# Substitutions in a minibinder against a PepSY-like domain protein

The starting design was a 64-residue, three-helix minibinder that laid its second and third helices across the strands and loops of its target, a putative beta-lactamase-inhibitor-like PepSY-like domain-containing protein from Sphingobacteriaceae.

Target sequence: MKSIKTTAAILIAASTAITVMAQRSIQIPPAVKASFVKAYPAVKVVKWEKEKGDFEAGFKQGRTQMSATFKADGNQLEAETGISATALPASVIAYIKEHYKSAAIKEAAKITKTATGEVNYEAEVKGRDLLFDGAGKFIKIAKD

Starting binder: SDEEELRAIFDELRREYGDDDPSLEPPFQDLIEMFRDGELSFDEVVDQIKSMLAFARREKRRRR

The two are predicted to dock like this:
Amino acid sequence: MKSIKTTAAILIAASTAITVMAQRSIQIPPAVKASFVKAYPAVKVVKWEKEKGDFEAGFKQGRTQMSATFKADGNQLEAETGISATALPASVIAYIKEHYKSAAIKEAAKITKTATGEVNYEAEVKGRDLLFDGAGKFIKIAKD
Amino acid sequence: SDEEELRAIFDELRREYGDDDPSLEPPFQDLIEMFRDGELSFDEVVDQIKSMLAFARREKRRRR
Repeated sequence: MKSIKTTAAILIAASTAITVMAQRSIQIPPAVKASFVKAYPAVKVVKWEKEKGDFEAGFKQGRTQMSATFKADGNQLEAETGISATALPASVIAYIKEHYKSAAIKEAAKITKTATGEVNYEAEVKGRDLLFDGAGKFIKIAKD
Repeated sequence: SDEEELRAIFDELRREYGDDDPSLEPPFQDLIEMFRDGELSFDEVVDQIKSMLAFARREKRRRR
């Protein structure tokens, strides 16, 4: 007796598995994934971005929007933490009031360089990302 | 179903922002798994989708 029915079932199952696995994604180096999991072990859902050989993870920790940037070798360069606009330095608020006529601050963040602890602030105003140093002095509009 | 509705919301919001980035799909599937497991409510999944898209839009601005 031939086993034609068994052979056909195997081929169908193999085709289904191949189809399910044909999804595209950003390829994240194992060292970056390992560093991320070590730094943020409770985070289960991450949106990855790749830029100029670096890798940025966007995620939430509790209610807080966060991001973290890594080199391909897994070294973390910086972390970005979403903050209330009221947590920005008073000089940042004053700068925006003067130069943008009290336009609404749509998003704000504190950025920390991992190696040095250096702090920057970022505020989104009128579709632009304004960057300030740790003392709240304006640096530039971030347009990378 | 609720999952079909969540898919429709995700696809609609992506169209509004002109973003067909395939790297959005894996995190969306993770959210659906959490919804199935009861770890996230329907509204919490929608909130996560919105946050993920806001992050993607900000990164597009930075790439300019």

On helix 2, binder L24 and P27 rested against target K47, while L31 and M34 covered target V45 and K44. Helix 3 placed F55 over target K47, E49 and E56 through G58, then ran its arginine-rich end into an acidic region that included target E80, E122, E124 and D129.

Every structure here, and every gain, loss or lack of change, was computed rather than measured. Each candidate made one substitution in the running best, initially the starting design.

## R61→L

Binder R61, late in helix 3, formed salt bridges with target E124 and D129 and leaned on G127. With leucine there, the candidate was predicted to bind worse. No reliable pose emerged, so the new contacts were unknown, but a neutral side chain could not have kept those charge pairs.

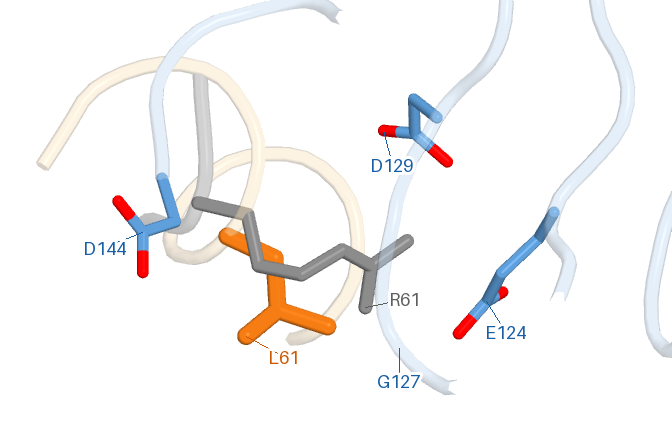
R61→L, with the old side chain in gray, the new one in orange, and target E124, G127 and D129 in blue. In every panel, a dashed line is a polar contact in that particular model; a bond that most other predictions lack is treated as absent in the text.

## S23→N

Early in helix 2, binder S23 touched target I26 and hydrogen-bonded to target K47. Predicted affinity increased with asparagine, and this candidate became the running best. N23 lay against target S25 and I26 and hydrogen-bonded to the I26 backbone. Its amide probably reached a stretch of main chain that was too distant for serine.

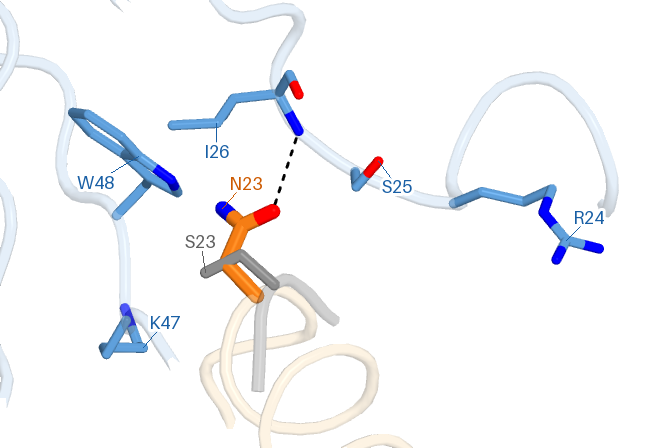
S23→N beside target S25, I26 and K47.

## Q48→A

Binder Q48, in helix 3, lay against target K60. Trimming it to alanine was predicted to be damaging. A48 contacted target V45 and the pose shifted: binder L40 and E44 picked up target K44, but M34 let go of it, and N23 lost target I26. Glutamine may have helped hold the binder in register.

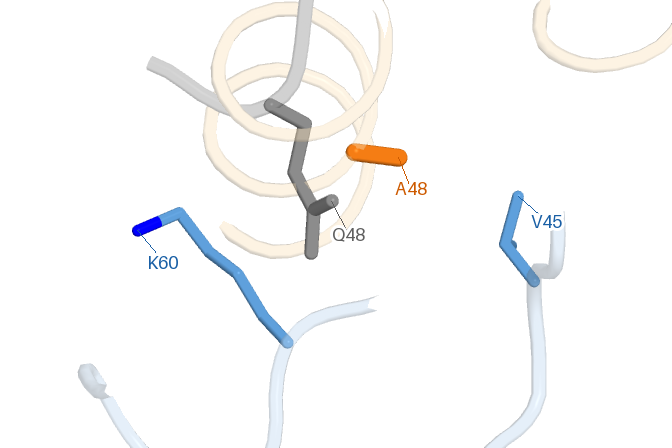
Q48→A with target V45 and K60.

## R63→Y

At the end of helix 3, binder R63 paired with target E49 and touched E51. Tyrosine reduced predicted binding. The ring retained the contact with target E51 but not the salt bridge, suggesting that positive charge mattered beside this acidic strand.

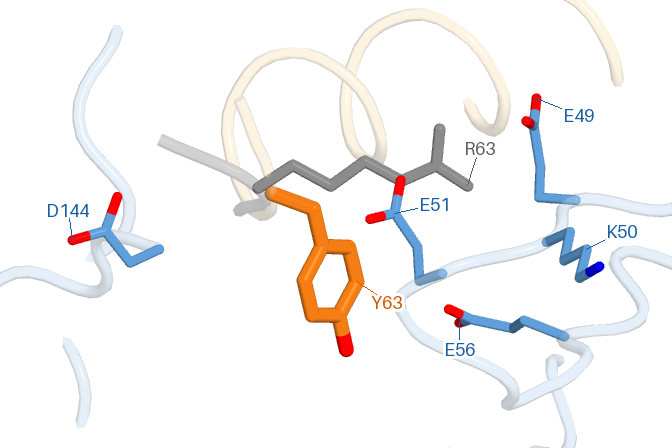
R63→Y near target E49, E51 and E56.

## D30→K

Binder D30, in helix 2, sat against target V45. The lysine candidate was predicted to bind far better and became the running best, now carrying N23 and K30. K30 contacted target K44 as well as V45, and binder P26 met target S25. Lysine's methylene chain may have suited the valine better than a carboxylate did. Simple charge pairing could not explain the gain, since the new neighbor was itself a lysine.

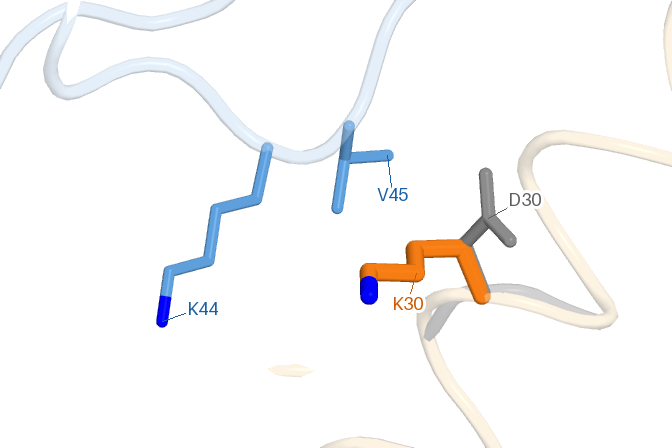
D30→K at target K44 and V45, with the old binder laid onto the new pose.

## A54→P

Binder A54, within helix 3, only grazed target E107. Predicted affinity decreased sharply with proline, and the binder could not be placed with confidence. Proline lacks a backbone amide hydrogen, so it probably disrupted the helix that presented F55 and the arginines.

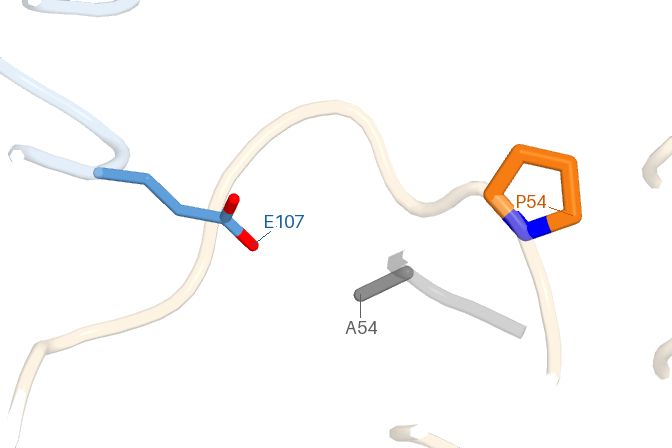
A54→P near target E107, with the variant laid onto the earlier design's pose.

## R62→Y

Binder R62 made salt bridges from helix 3 to target E56, E80 and E122. The tyrosine candidate was predicted to bind worse. Y62 hydrogen-bonded to target E122 and touched D129 and A142, while binder R58 lost its salt bridge to target E107. A neutral hydroxyl was apparently a poor exchange for a cation among clustered carboxylates.

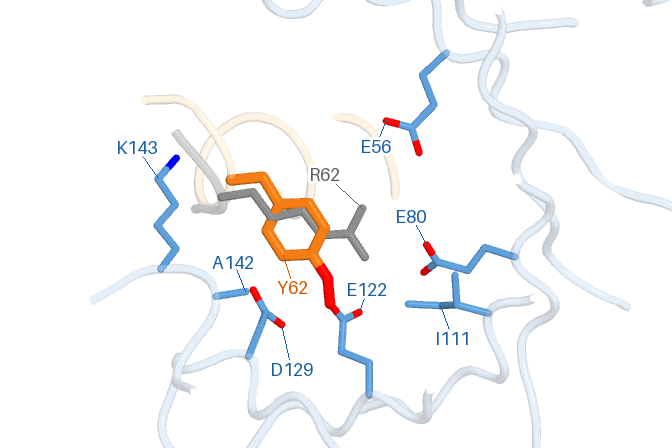
R62→Y among target E56, E80, E122, D129 and A142.

## N23→Q

In the running best, binder N23 hydrogen-bonded to the backbone of target I26 and touched I26 and K47. Lengthening it to glutamine reduced predicted binding. Q23 bonded to the backbones of target R24 and I26 and contacted S25 and I26, but left K47, and binder P26 lost target S25. Extra hydrogen bonding did not help, perhaps because asparagine's length fitted the gap better.

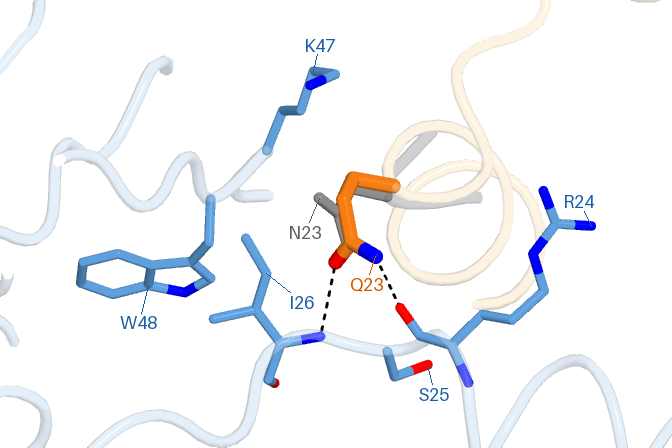
N23→Q alongside target R24, S25, I26 and K47.

## R64→D

The binder's terminal R64 had no persistent partner on the target. Reversing its charge left predicted binding essentially unchanged, and the running best kept arginine. D64 made a backbone hydrogen bond with target K143, while binder P26 lost target S25. The terminus was probably too mobile for its charge to matter much.

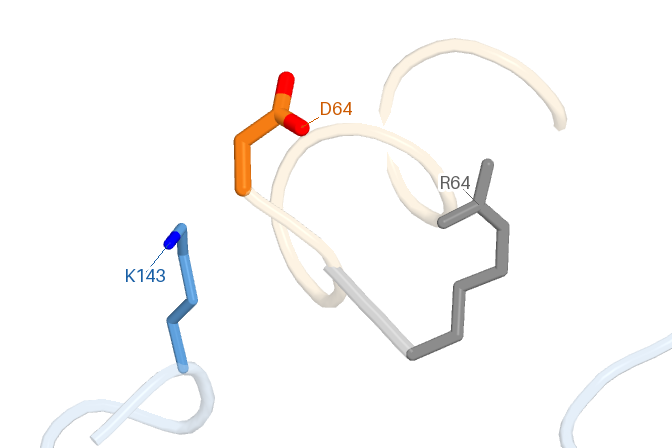
R64→D by target K143, with the old binder laid onto the new pose.

## E4→L

Binder E4, in helix 1, had only glancing contact with target A8. Leucine was predicted to be tolerated, without a gain, and was not kept. L4 found no lasting contact, consistent with a position outside the working interface.

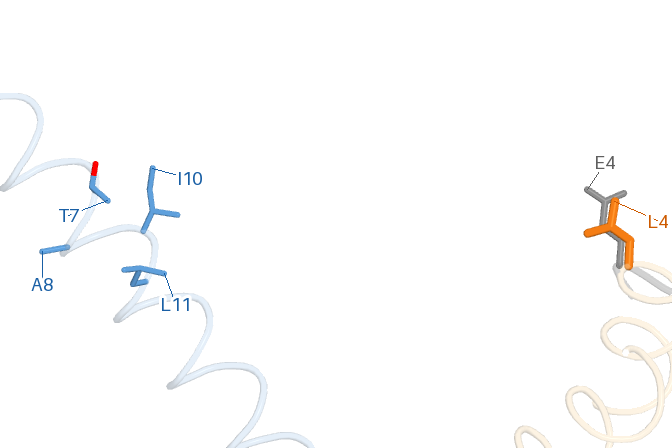
E4→L with target T7, A8, I10 and L11.

## P26→L

Binder P26, in helix 2, rested on target S25. Leucine was predicted to be severely damaging. L26 had no stable target contact, and neighboring P27 came away from target V46 and K47. The S25 contact had also vanished with R64→D at no apparent cost, so the likelier cause was a change in the backbone shape that proline had imposed.

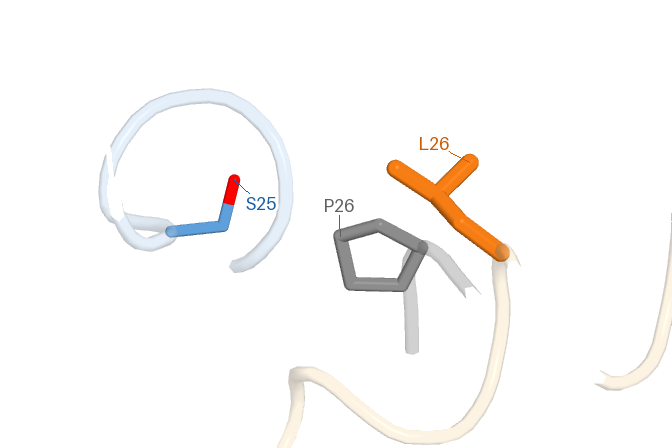
P26→L next to target S25.

## P26→I

The same binder proline, lying on target S25, was next replaced by isoleucine. Predicted affinity decreased steeply. The new side chain merely brushed S25, and binder P22 lost target R24. That both aliphatic replacements fared so poorly pointed to proline's ring geometry rather than its hydrophobicity.

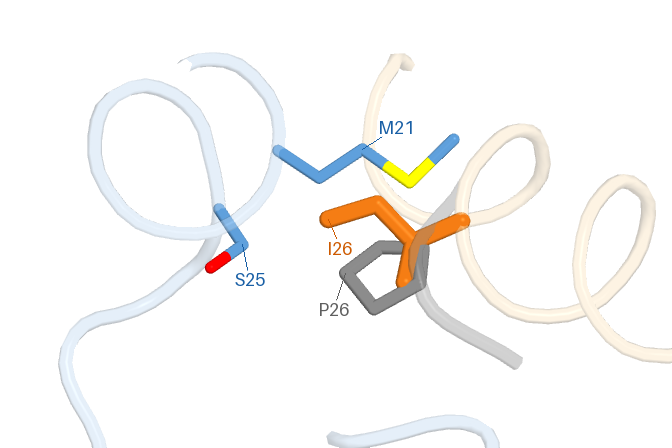
P26→I with target M21 and S25.

## F55→H

Binder F55 spread across target K47, E49, E56, A57, G58 and S67. With histidine, the candidate was predicted to bind far worse. H55 contacted target Q65 instead, and binder E59 left target E49 and came near the like-charged target E80. The smaller, more polar ring seemed unable to cover the strand surface as phenylalanine had.

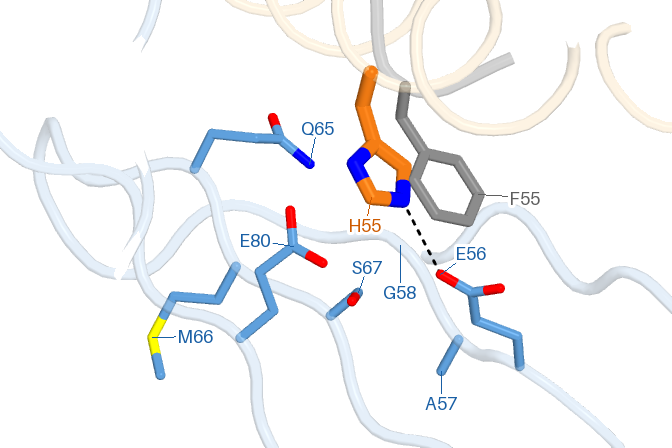
F55→H with target E56, A57, G58, Q65, S67 and E80.

## E4→Q

Binder E4, at the fringe of target A8, was changed to glutamine. Predicted binding was about the same, and glutamate stayed. Q4 held no consistent target contact, and binder P26 slipped off target S25. As with leucine, removing this peripheral charge appeared to matter little.

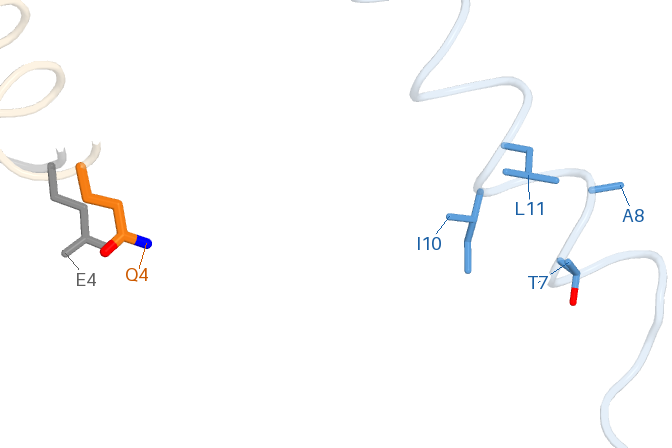
E4→Q near target T7, A8, I10 and L11.

## L24→Q

Binder L24, in helix 2, pressed against target K47. Glutamine greatly reduced predicted binding. Q24 still touched K47, but binder P22 lost target R24, N23 lost its bond to the target I26 backbone, and P26 lost target S25. The hydrophobic leucine may have seated this whole segment, positioning its neighbors.

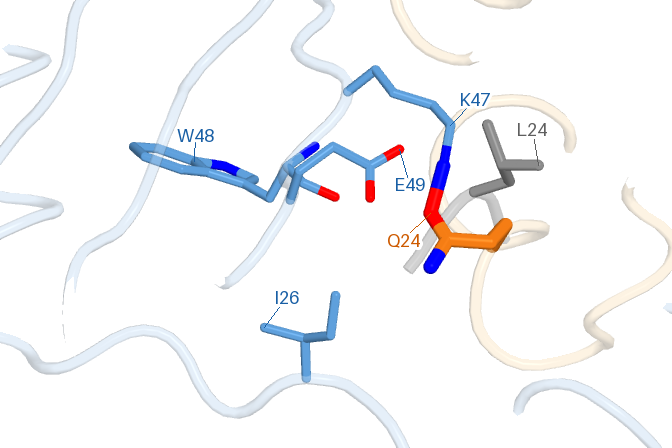
L24→Q beside target I26, K47, W48 and E49.

## M34→F

Farther along helix 2, binder M34 lay against target K44. Predicted affinity decreased with phenylalanine. The ring reached target K44 and V45, but binder K30 lost target K44, P27 lost target V46, and P26 lost target S25. A rigid ring probably displaced neighbors that flexible methionine had accommodated.

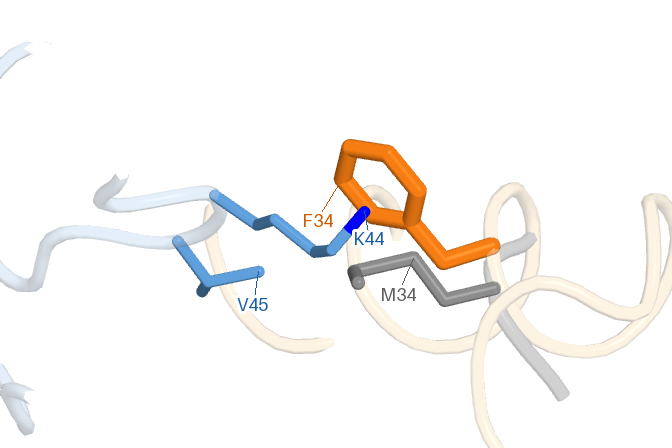
M34→F at target K44 and V45.

## Q48→I

Binder Q48, still against target K60, was changed to isoleucine. This candidate was predicted to bind far worse. I48 only skimmed target V45 and K60; binder F55 lost target A57, R58 its salt bridge to target E107, and P26 target S25. Taken with the alanine result, this suggested a need for glutamine's reach or polarity.

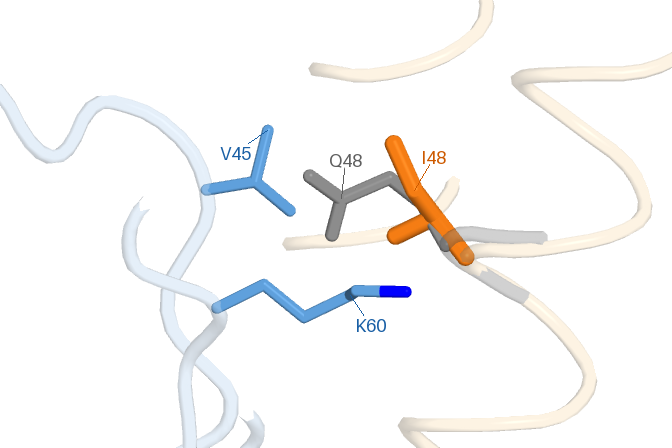
Q48→I with target V45 and K60.

## A56→R

Binder A56, in helix 3, scarcely reached target K47 and E49. Arginine was predicted to be advantageous, and the candidate became the running best. R56 lay along both residues and formed a salt bridge with E49. That pairing and packing apparently outweighed the nearby positive charge of K47 and the loss of contacts from binder P22, P26 and P27 to target R24, S25 and V46, respectively.

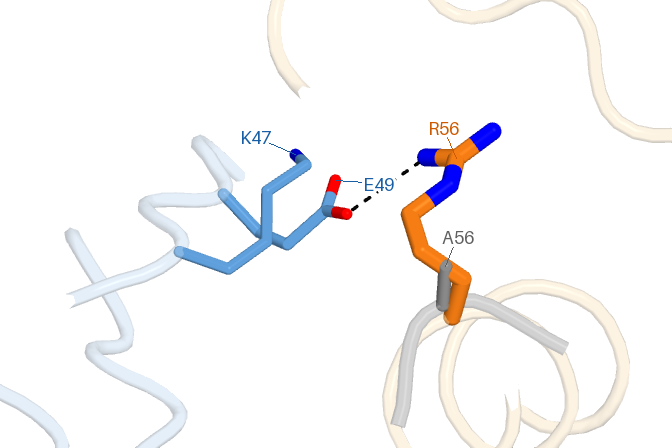
A56→R at target K47 and E49, with the old binder laid onto the new pose.

## The design with S23→N, D30→K and A56→R

The best design overall carried these three substitutions and was predicted to bind far better than the start.

Final binder: SDEEELRAIFDELRREYGDDDPNLEPPFQKLIEMFRDGELSFDEVVDQIKSMLAFRRREKRRRR

Its interface was modelled with confidence. Binder N23 still touched target I26 and K30 still touched target V45, although the backbone hydrogen bond of N23 and the contact of K30 with target K44 no longer appeared. Binder P26 now lay against target M21.

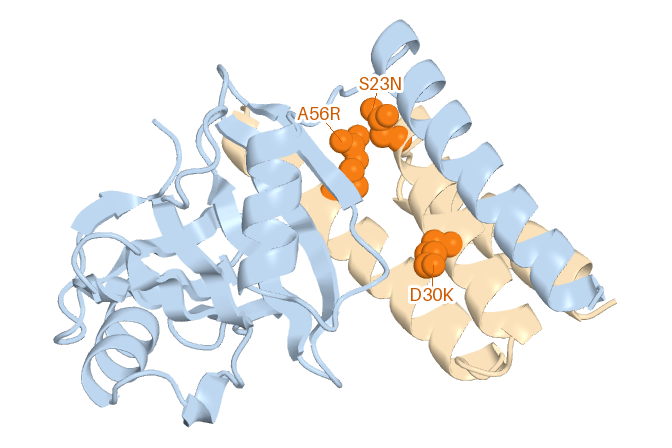
The whole final complex, with the target in pale blue, the binder in pale orange, and side chains that differ from the start as orange spheres.

## What this target wants from a binder

The predictions favored hydrophobic packing around target K47, with phenylalanine at binder position 55 covering the strands and leucine at 24 against the lysine. More polar replacements at either position were very costly.

Along the target's acidic surface, they favored arginine: binder R56 for target E49, R61 for target E124 and D129, R62 for target E56, E80 and E122, and R63 for target E49 or E51. Binder positions 4 and 64 tolerated the changes tried.

Elsewhere, fit seemed to count most. The predictions preferred binder asparagine at 23 beside target I26, lysine at 30 over target V45, flexible methionine at 34 against target K44, glutamine at 48 against target K60, and proline at 26. They argued against exchanging that proline for a branched aliphatic residue, putting proline inside helix 3, or trading the salt-bridging arginines for neutral side chains.